# Side-chain swaps on a nanobody against antibiotic biosynthesis monooxygenase

The target was an antibiotic biosynthesis monooxygenase, possibly a single domain of it, and the binder was a 126-residue nanobody. Computation, not experiment, supplied every structure and binding verdict here.

Target sequence: MVTVGLLATLHAAPGKEDEVASFLAGALPLAQAERGTVACFCFRVDESTFGIFDAFGDADALQAHLDGDIAGALMGHAGQLLAKPPEIRQVQVLAAKLPG

Starting design: QVQLQESGGGLVMTGGSLRLSCAVSGRTRGINNLAWFRQAPGKEREFVSGMLLSVGSTYSADSVKDRFTISRDKTKNTVYLQMNSLKPEDTAVYYCAAGYLSPTVILDRPESYDYWGQGTQVTVSS

Backbone model:
Amino acid sequence: MVTVGLLATLHAAPGKEDEVASFLAGALPLAQAERGTVACFCFRVDESTFGIFDAFGDADALQAHLDGDIAGALMGHAGQLLAKPPEIRQVQVLAAKLPG
Amino acid sequence: QVQLQESGGGLVMTGGSLRLSCAVSGRTRGINNLAWFRQAPGKEREFVSGMLLSVGSTYSADSVKDRFTISRDKTKNTVYLQMNSLKPEDTAVYYCAAGYLSPTVILDRPESYDYWGQGTQVTVSS
């Protein structure tokens, strides 16, 4: 059961689109290691626009995600991947269909 | 309450480097948005570089994106700004800022930050 989520929007800089895609795909093992992250979708909207939707069982699980290691995984990148400042929206999950 | 204490500012020659530090203490649970801003005399405070912890992403203003790098040491709860290839126009007071995850966060907006440090002076001479 999920009750809260995070919806992030990322705009790749010109020429960085494949690198953003690879970065998002590479974050999967870190998301899988977070027990409180019930679902994570890294997705591509168009050539340069990407998103992340994470869903959690409660606010404590969301807090554990904020305390996790995902930021550390990104600190090794040289240069700038994004054309615009990233945006995050915190969402209340009104309904969800999950496997199982 | 969150307290932010900047350090590492000073006088440096054009082309030089500095590393600013920001110690983050107090009630830090829930902090998601971390950034450096700067303000030169007679100018508006402007965004320099920031990070979103929940996504693990960083973003820097166009004027510094190839020269400045934001980073964080989670164990020391310290945010850094590595400033390379410094120019006279980088002269400013640099402020560390921290914000909680709110319903909407846009990284380069001052409204995304709840707490601000007192600033550290960086002066770049020719």

Residues are numbered sequentially along each chain, not by an antibody scheme.

In the starting model, the binder's CDR3 loop ran alongside the target's Pro86 to Gln90 segment, with Pro103, Val105 and Leu107 making backbone-to-backbone hydrogen bonds. CDR2 lay against target Leu10, Ile88, the helical residues His65, Ala71 and Met75, and the loop from Gln80 to Pro86. CDR1 touched target Gln63 and Leu66, while framework residues reached target Asp67 and Gln80.

Each trial swapped residues on the binder and was compared with the running best, initially this design.

## Trial 1: Tyr59→Glu

In the Tyr59→Glu variant, the predicted bond with the target was far weaker than in the running best. In CDR2, Tyr59 had rested against target Gln80, Leu82, Ala83, Lys84, Pro85 and Pro86, and hydrogen-bonded to the Ala83 backbone. With glutamate, the binder could not be placed reliably. A flexible, charged side chain probably could not replace a broad ring against this largely nonpolar loop.

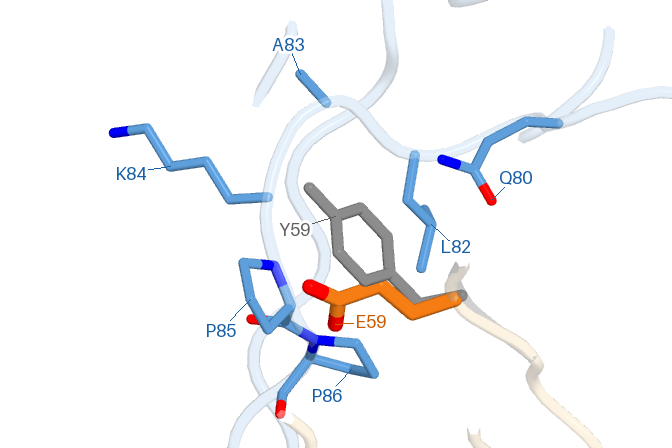
Tyr59→Glu laid onto the earlier pose beside target Gln80 and Leu82 to Pro86, with the old side chain gray, the new one orange and target residues blue. These views use one predicted model apiece and draw its polar contacts as dashes; the description keeps to bonds found in a majority of the models.

## Trial 2: Val55→Arg

All told, the Val55→Arg variant was predicted to bind the target much more weakly. Val55, in CDR2, had nestled against target Leu10 and Ile88, both hydrophobic strand residues. The variant gave no trustworthy pose. Arginine is long and charged, and likely costly to bury where a compact, greasy side chain had fitted.

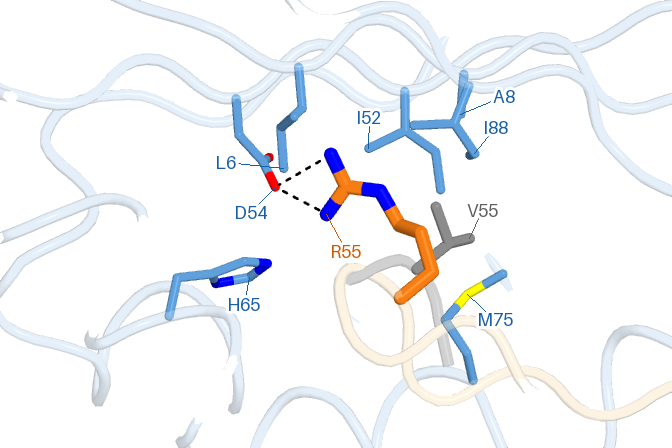
Val55→Arg with target Leu6, Ala8, Ile52, Asp54, His65, Met75 and Ile88.

## Trial 3: Ser54→Asn, Pro103→Tyr and Val105→Met

Versus the running best, the variant combining Ser54→Asn, Pro103→Tyr and Val105→Met was predicted to be by far the weaker binder. The backbone of CDR2's Ser54 had bonded to target His65, while CDR3's Pro103 and Val105 had paired with the backbones of target Gln90 and Ile88. No dependable pose remained. All three replacements were larger and may have crowded these bonds, but none could be blamed individually.

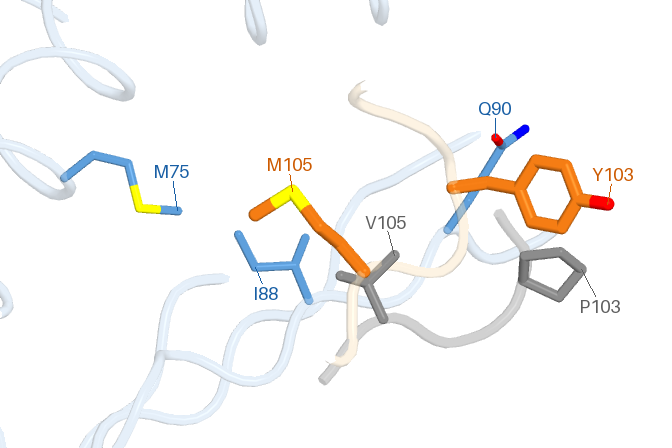
Val105→Met and Pro103→Tyr with target Met75, Ile88 and Gln90.

## Trial 4: Ile106→Asn

In the Ile106→Asn variant, the modelled interaction with the target was greatly weakened. Ile106 had leaned on target Glu87, between two CDR3 residues that paired with the target backbone. The variant's position on the target was uncertain. Isoleucine's branched side chain favors an extended backbone more than asparagine does, so the swap may have cost both packing and loop shape.

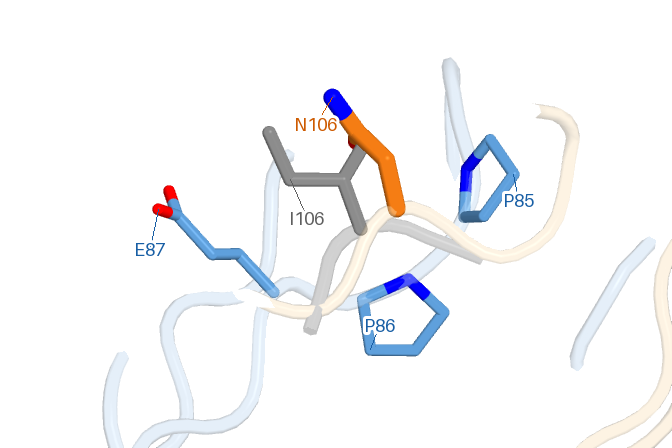
Ile106→Asn with target Pro85, Pro86 and Glu87.

## Trial 5: Asp108→Gly

In the Asp108→Gly variant, the bond with the target was computed to be much weaker than in the running best. Asp108 had sat against target Pro85 at the end of CDR3's paired stretch, and without it no convincing pose emerged. That modest contact hardly explained so large a loss. Glycine may also have made the loop too flexible.

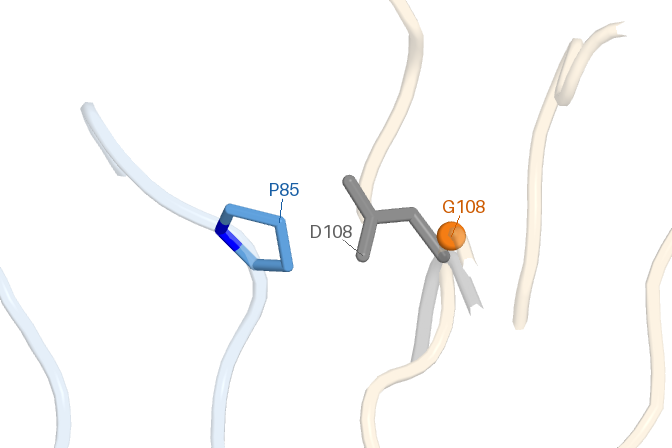
Asp108→Gly laid onto the earlier pose, next to target Pro85.

## Trial 6: Tyr59→Pro

All told, the Tyr59→Pro variant was expected to bind the target far more weakly. Tyrosine's spread of contacts from target Gln80 to Pro86 gave way to an unreliable pose. Proline is nonpolar, but it has little reach and restricts the backbone. Together with the glutamate result, this suggested that the aromatic side chain itself mattered.

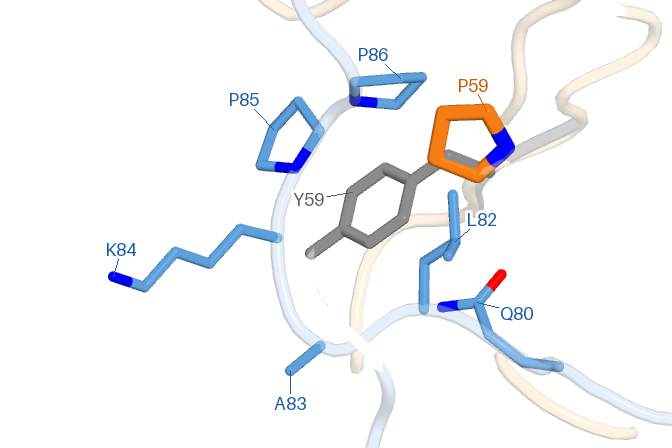
Tyr59→Pro laid onto the earlier pose, with target Gln80 and Leu82 to Pro86.

## Trial 7: Leu101→Phe

Versus the running best, the Leu101→Phe variant was computed to be a much weaker binder. Leu101, in CDR3, had tucked against target Leu6, Leu62 and Leu66. With phenylalanine, the complex could not be modelled with confidence. The swap kept the hydrophobic character, so the likelier problem was fitting a larger, rigid ring among those leucines.

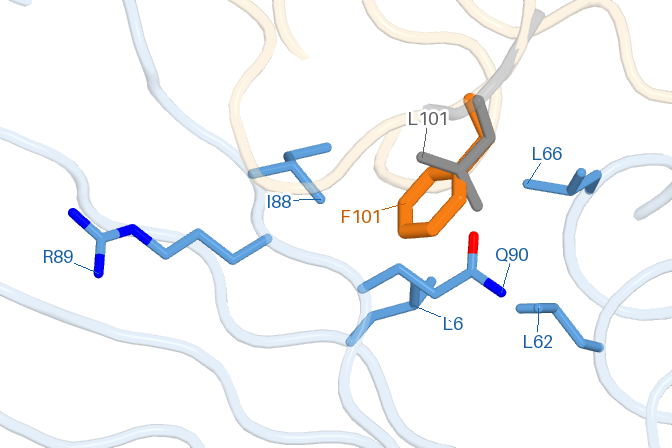
Leu101→Phe laid onto the earlier pose, with target Leu6, Leu62, Leu66 and Ile88 to Gln90.

## Trial 8: Pro103→Gln

In the Pro103→Gln variant, the predicted interaction with the target was strengthened. Gln103 kept proline's backbone hydrogen bond with target Gln90, while the binder's Val105 gained packing against target Ile88 and its Val55 lost it. Unlike proline, glutamine has a backbone NH and more freedom to bend, which may have let CDR3 settle better along the strand. This variant became the running best.

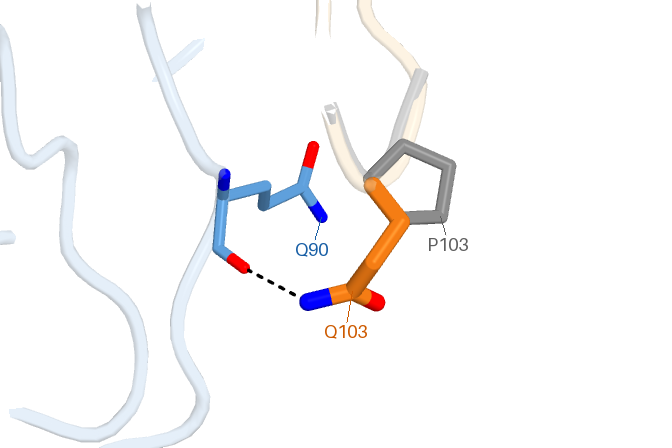
Pro103→Gln beside target Gln90.

## Trial 9: Tyr59→Lys

In the Tyr59→Lys variant, the modelled bond with the target was far weaker than in the running best. Tyr59 had still covered target Gln80, Leu82, Lys84, Pro85 and Pro86, whereas lysine left no credible pose. A positive charge did no better than a negative one, again pointing to the missing ring.

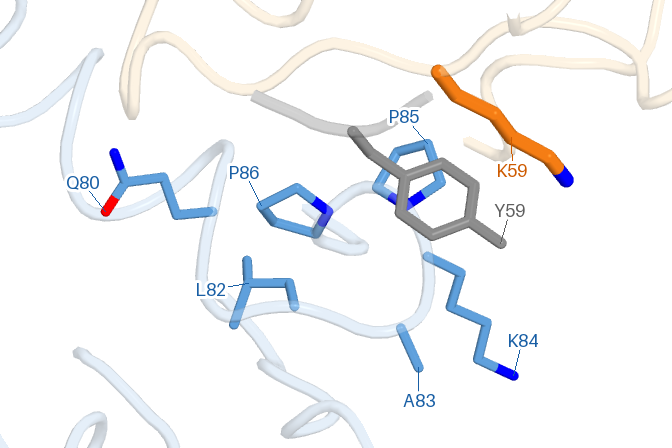
Tyr59→Lys with target Gln80 and Leu82 to Pro86.

## Trial 10: Tyr59→Asp

All told, the Tyr59→Asp variant was predicted to bind the target much more weakly. Where tyrosine had spanned the target loop, the short aspartate only grazed Pro85. The binder's Val55 traded target Leu10 and Ile52 for Ile88, and its Lys65 lost target Gln80. A new salt bridge from binder Lys74 to target Asp69 apparently could not make up for the lost packing.

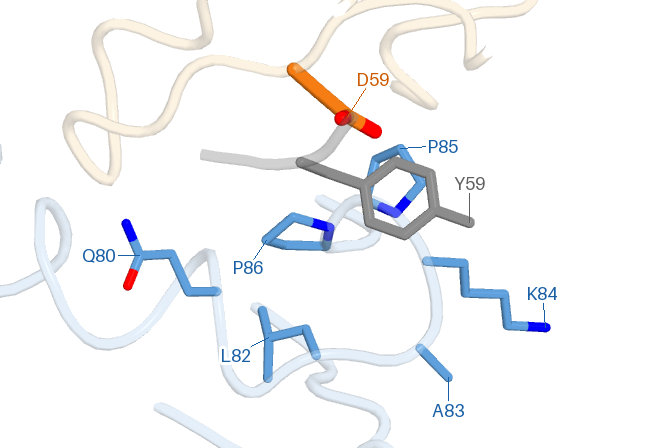
Tyr59→Asp with target Gln80 and Leu82 to Pro86.

## Trial 11: Ser57→Ile

Versus the running best, the Ser57→Ile variant was predicted to be about as good a binder. In CDR2, serine had only brushed target Met75 and Pro86; isoleucine reached the hydrophobic Leu10 and Phe23. Neighboring Thr58 gained hydrogen bonds to the backbones of target Gly76 and Gly79.

However, binder Val55 lost target Leu10, binder Lys65 lost target Gln80, and binder Leu107 lost its backbone bond with target Pro86. Gains and losses seemed to cancel, and the swap was not kept.

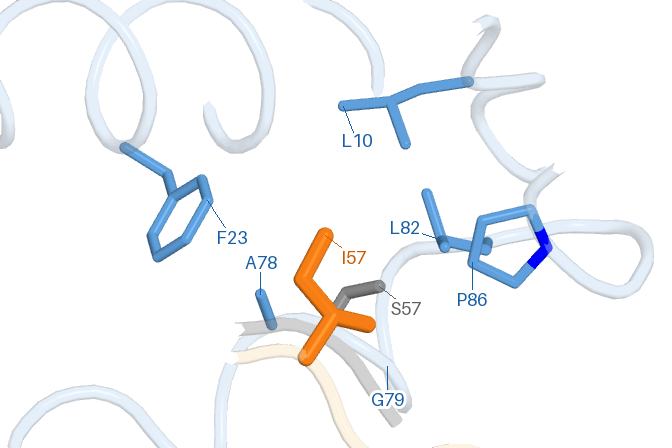
Ser57→Ile with target Leu10, Phe23, Ala78, Gly79, Leu82 and Pro86.

## Trial 12: Leu101→Asp

In the Leu101→Asp variant, the computed interaction with the target was severely weakened. Leu101 had been lodged against target Leu6, Leu62 and Gln90, and aspartate yielded no reliable pose. Although similarly branched, aspartate is shorter and charged, and would probably give up water for little return among leucines.

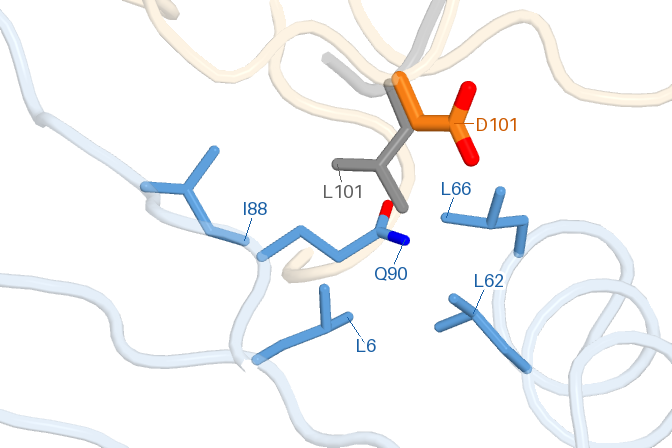
Leu101→Asp laid onto the earlier pose, with target Leu6, Leu62, Leu66, Ile88 and Gln90.

## Trial 13: Leu34→Tyr, Ser57→Ile and Ser102→Ala

With Leu34→Tyr, Ser57→Ile and Ser102→Ala together, the predicted bond with the target was stronger than in the running best. Position 34, in CDR1, made no lasting target contact before or after. Ile57 again reached target Leu10 and Phe23. In CDR3, Ala102 formed a backbone hydrogen bond to target Gln90, which serine had only skimmed.

Elsewhere, the backbone of binder Gly30 bonded to target Asp67, binder Val55 moved from target Leu10 to Ile88, and binder Val105 lost its packing on Ile88. Since Ser57→Ile alone had changed little, the gain apparently needed at least one of the other swaps. All three entered the running best.

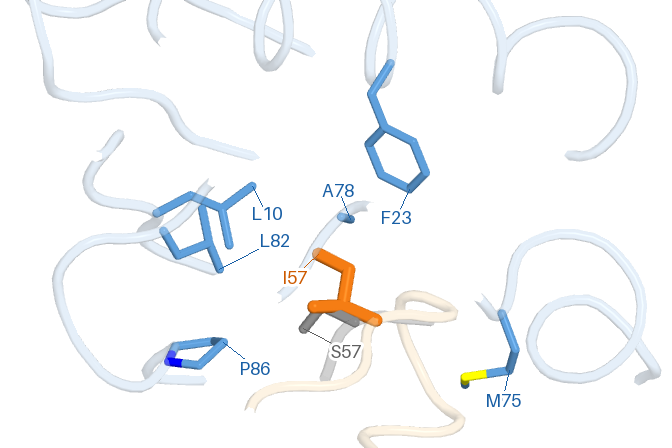
Ser57→Ile with target Leu10, Phe23, Met75, Ala78, Leu82 and Pro86.

## Trial 14: Thr104→Leu

All told, the Thr104→Leu variant was predicted to bind the target about as well as the running best. Both side chains lay against target Arg89, so this CDR3 position seemed to need neither threonine's hydroxyl nor leucine's extra bulk. Thr104 stayed.

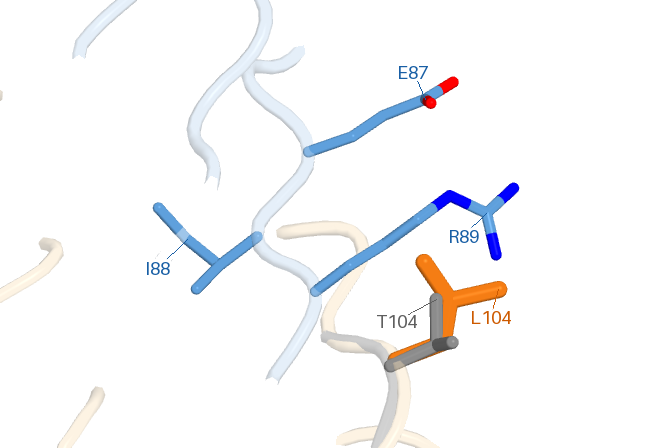
Thr104→Leu with target Glu87, Ile88 and Arg89.

## Trial 15: Ser112→Asn

Versus the running best, the Ser112→Asn variant was predicted to be the stronger binder. Neither residue made steady contact with the target from this part of CDR3, so the contacts did not explain the gain. An indirect effect on the loop's shape was possible. The swap was carried forward.

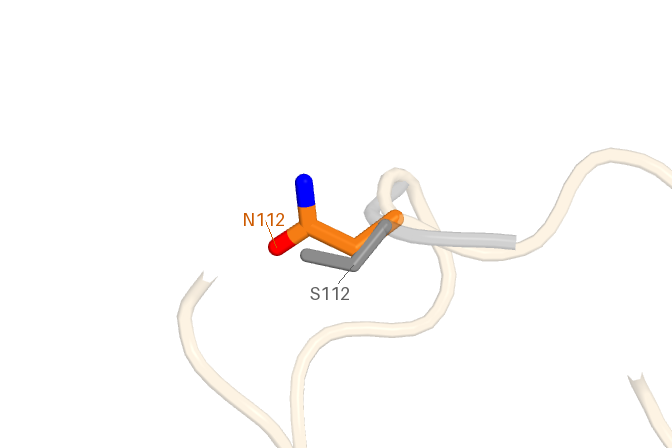
Ser112→Asn, with no target residue close enough to be drawn.

## Trial 16: Thr28→Ile

In the Thr28→Ile variant, the modelled interaction with the target was essentially preserved. Thr28, in CDR1, had only just reached target Asp67, and isoleucine made no persistent contact. There was probably little to lose at this edge of the interface, and the running best stood.

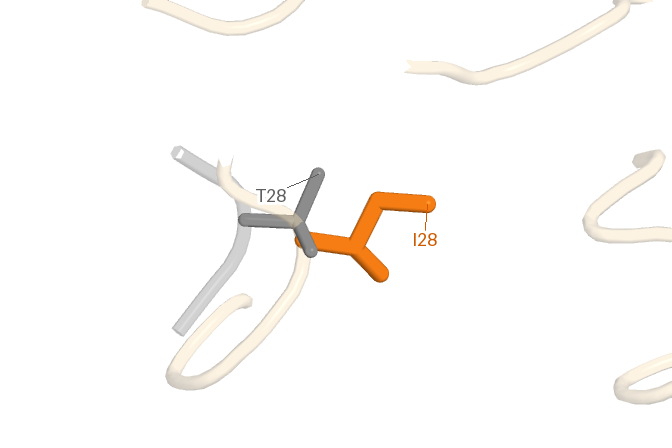
Thr28→Ile, with no target residue near enough to be shown.

## Trial 17: Val105→Tyr

In the Val105→Tyr variant, the predicted bond with the target was much weaker than in the running best. Tyr105 kept valine's backbone bond with target Ile88 and added packing there, and binder Ile106 picked up target Pro85. But binder Leu107 lost its backbone bond with target Pro86. The bulky ring may have pried the paired segments apart, so that extra contact came with a poorer fit.

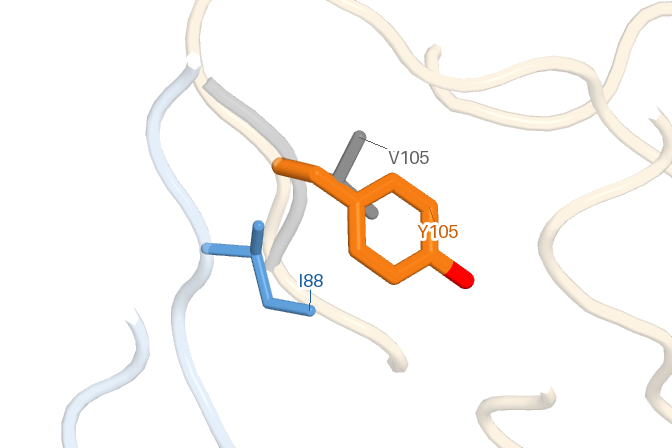
Val105→Tyr beside target Ile88.

## Trial 18: Leu101→Gly

All told, the Leu101→Gly variant was computed to bind the target far more weakly. Leucine had contacted target Leu6, Leu66 and Gln90, with a backbone hydrogen bond to Gln90; glycine retained only a faint touch there. The binder's Ala102, Ile57 and Lys65 also lost target Gln90, Phe23 and Gln80, respectively, though its Thr58 gained a bond to the target's Gly76 backbone.

With phenylalanine and aspartate also predicted to fare badly, this site seemed to require both leucine's size and its nonpolar character.

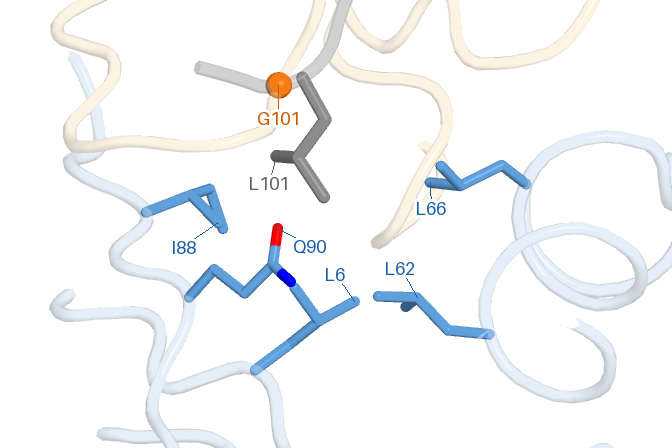
Leu101→Gly with target Leu6, Leu62, Leu66, Ile88 and Gln90.

## Trial 19: Gly30→Ala

Versus the running best, the Gly30→Ala variant was expected to be a roughly equal binder. This CDR1 position kept its backbone hydrogen bond to target Asp67, and binder Ile57 added contact with target Pro86. A bond made by the backbone could apparently tolerate an added methyl group. The swap was not kept.

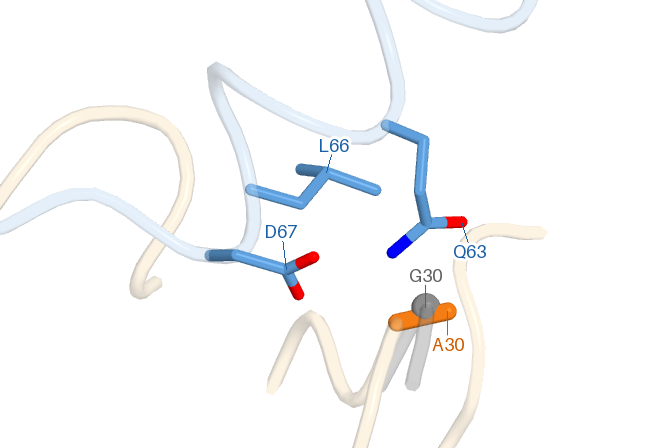
Gly30→Ala with target Gln63, Leu66 and Asp67.

## The overall best design

The best design came from trial 15 and carried Leu34→Tyr, Ser57→Ile, Ser102→Ala, Pro103→Gln and Ser112→Asn. It was predicted to bind far better than the starting design, and its interface was modelled with confidence.

Final design: QVQLQESGGGLVMTGGSLRLSCAVSGRTRGINNYAWFRQAPGKEREFVSGMLLSVGITYSADSVKDRFTISRDKTKNTVYLQMNSLKPEDTAVYYCAAGYLAQTVILDRPENYDYWGQGTQVTVSS

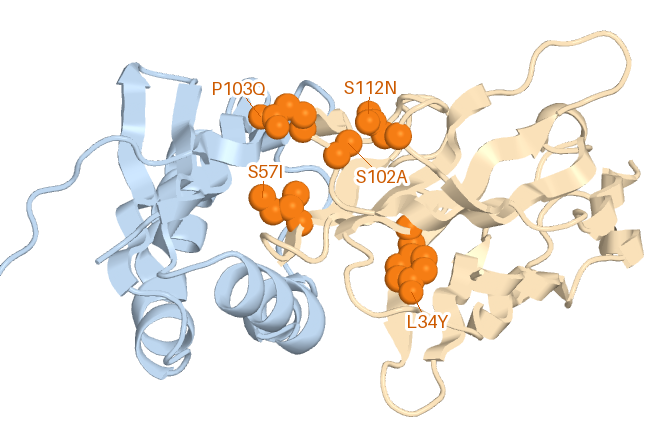
The whole final complex, with the target pale blue, the binder pale orange and side chains that differ from the start as orange spheres.

## What this target wants from a binder

The predictions favored a CDR3 lying snugly along the target's edge, with the backbones of binder Gln103, Val105 and Leu107 bonded to target Gln90, Ile88 and Pro86. Along this stretch they preferred glutamine to proline at 103, compact valine to tyrosine at 105, isoleucine to asparagine at 106, and aspartate to glycine at 108.

They also favored three well-fitted binder side chains: aromatic Tyr59 across the target's Leu82 to Pro86 loop, medium-sized aliphatic Leu101 against target Leu6 and Leu66, and small hydrophobic Val55 near target Ile52 and Ile88. Binder Ile57, reaching target Leu10 and Phe23, was part of a gain only alongside Tyr34 and Ala102, and Asn112 helped without touching the target. Binder positions 28, 30 and 104 tolerated the swaps tried.

The predictions argued against charge at binder positions 55, 59 and 101, proline at 59, aromatic bulk at 101 or 105, and glycine at 101 or 108.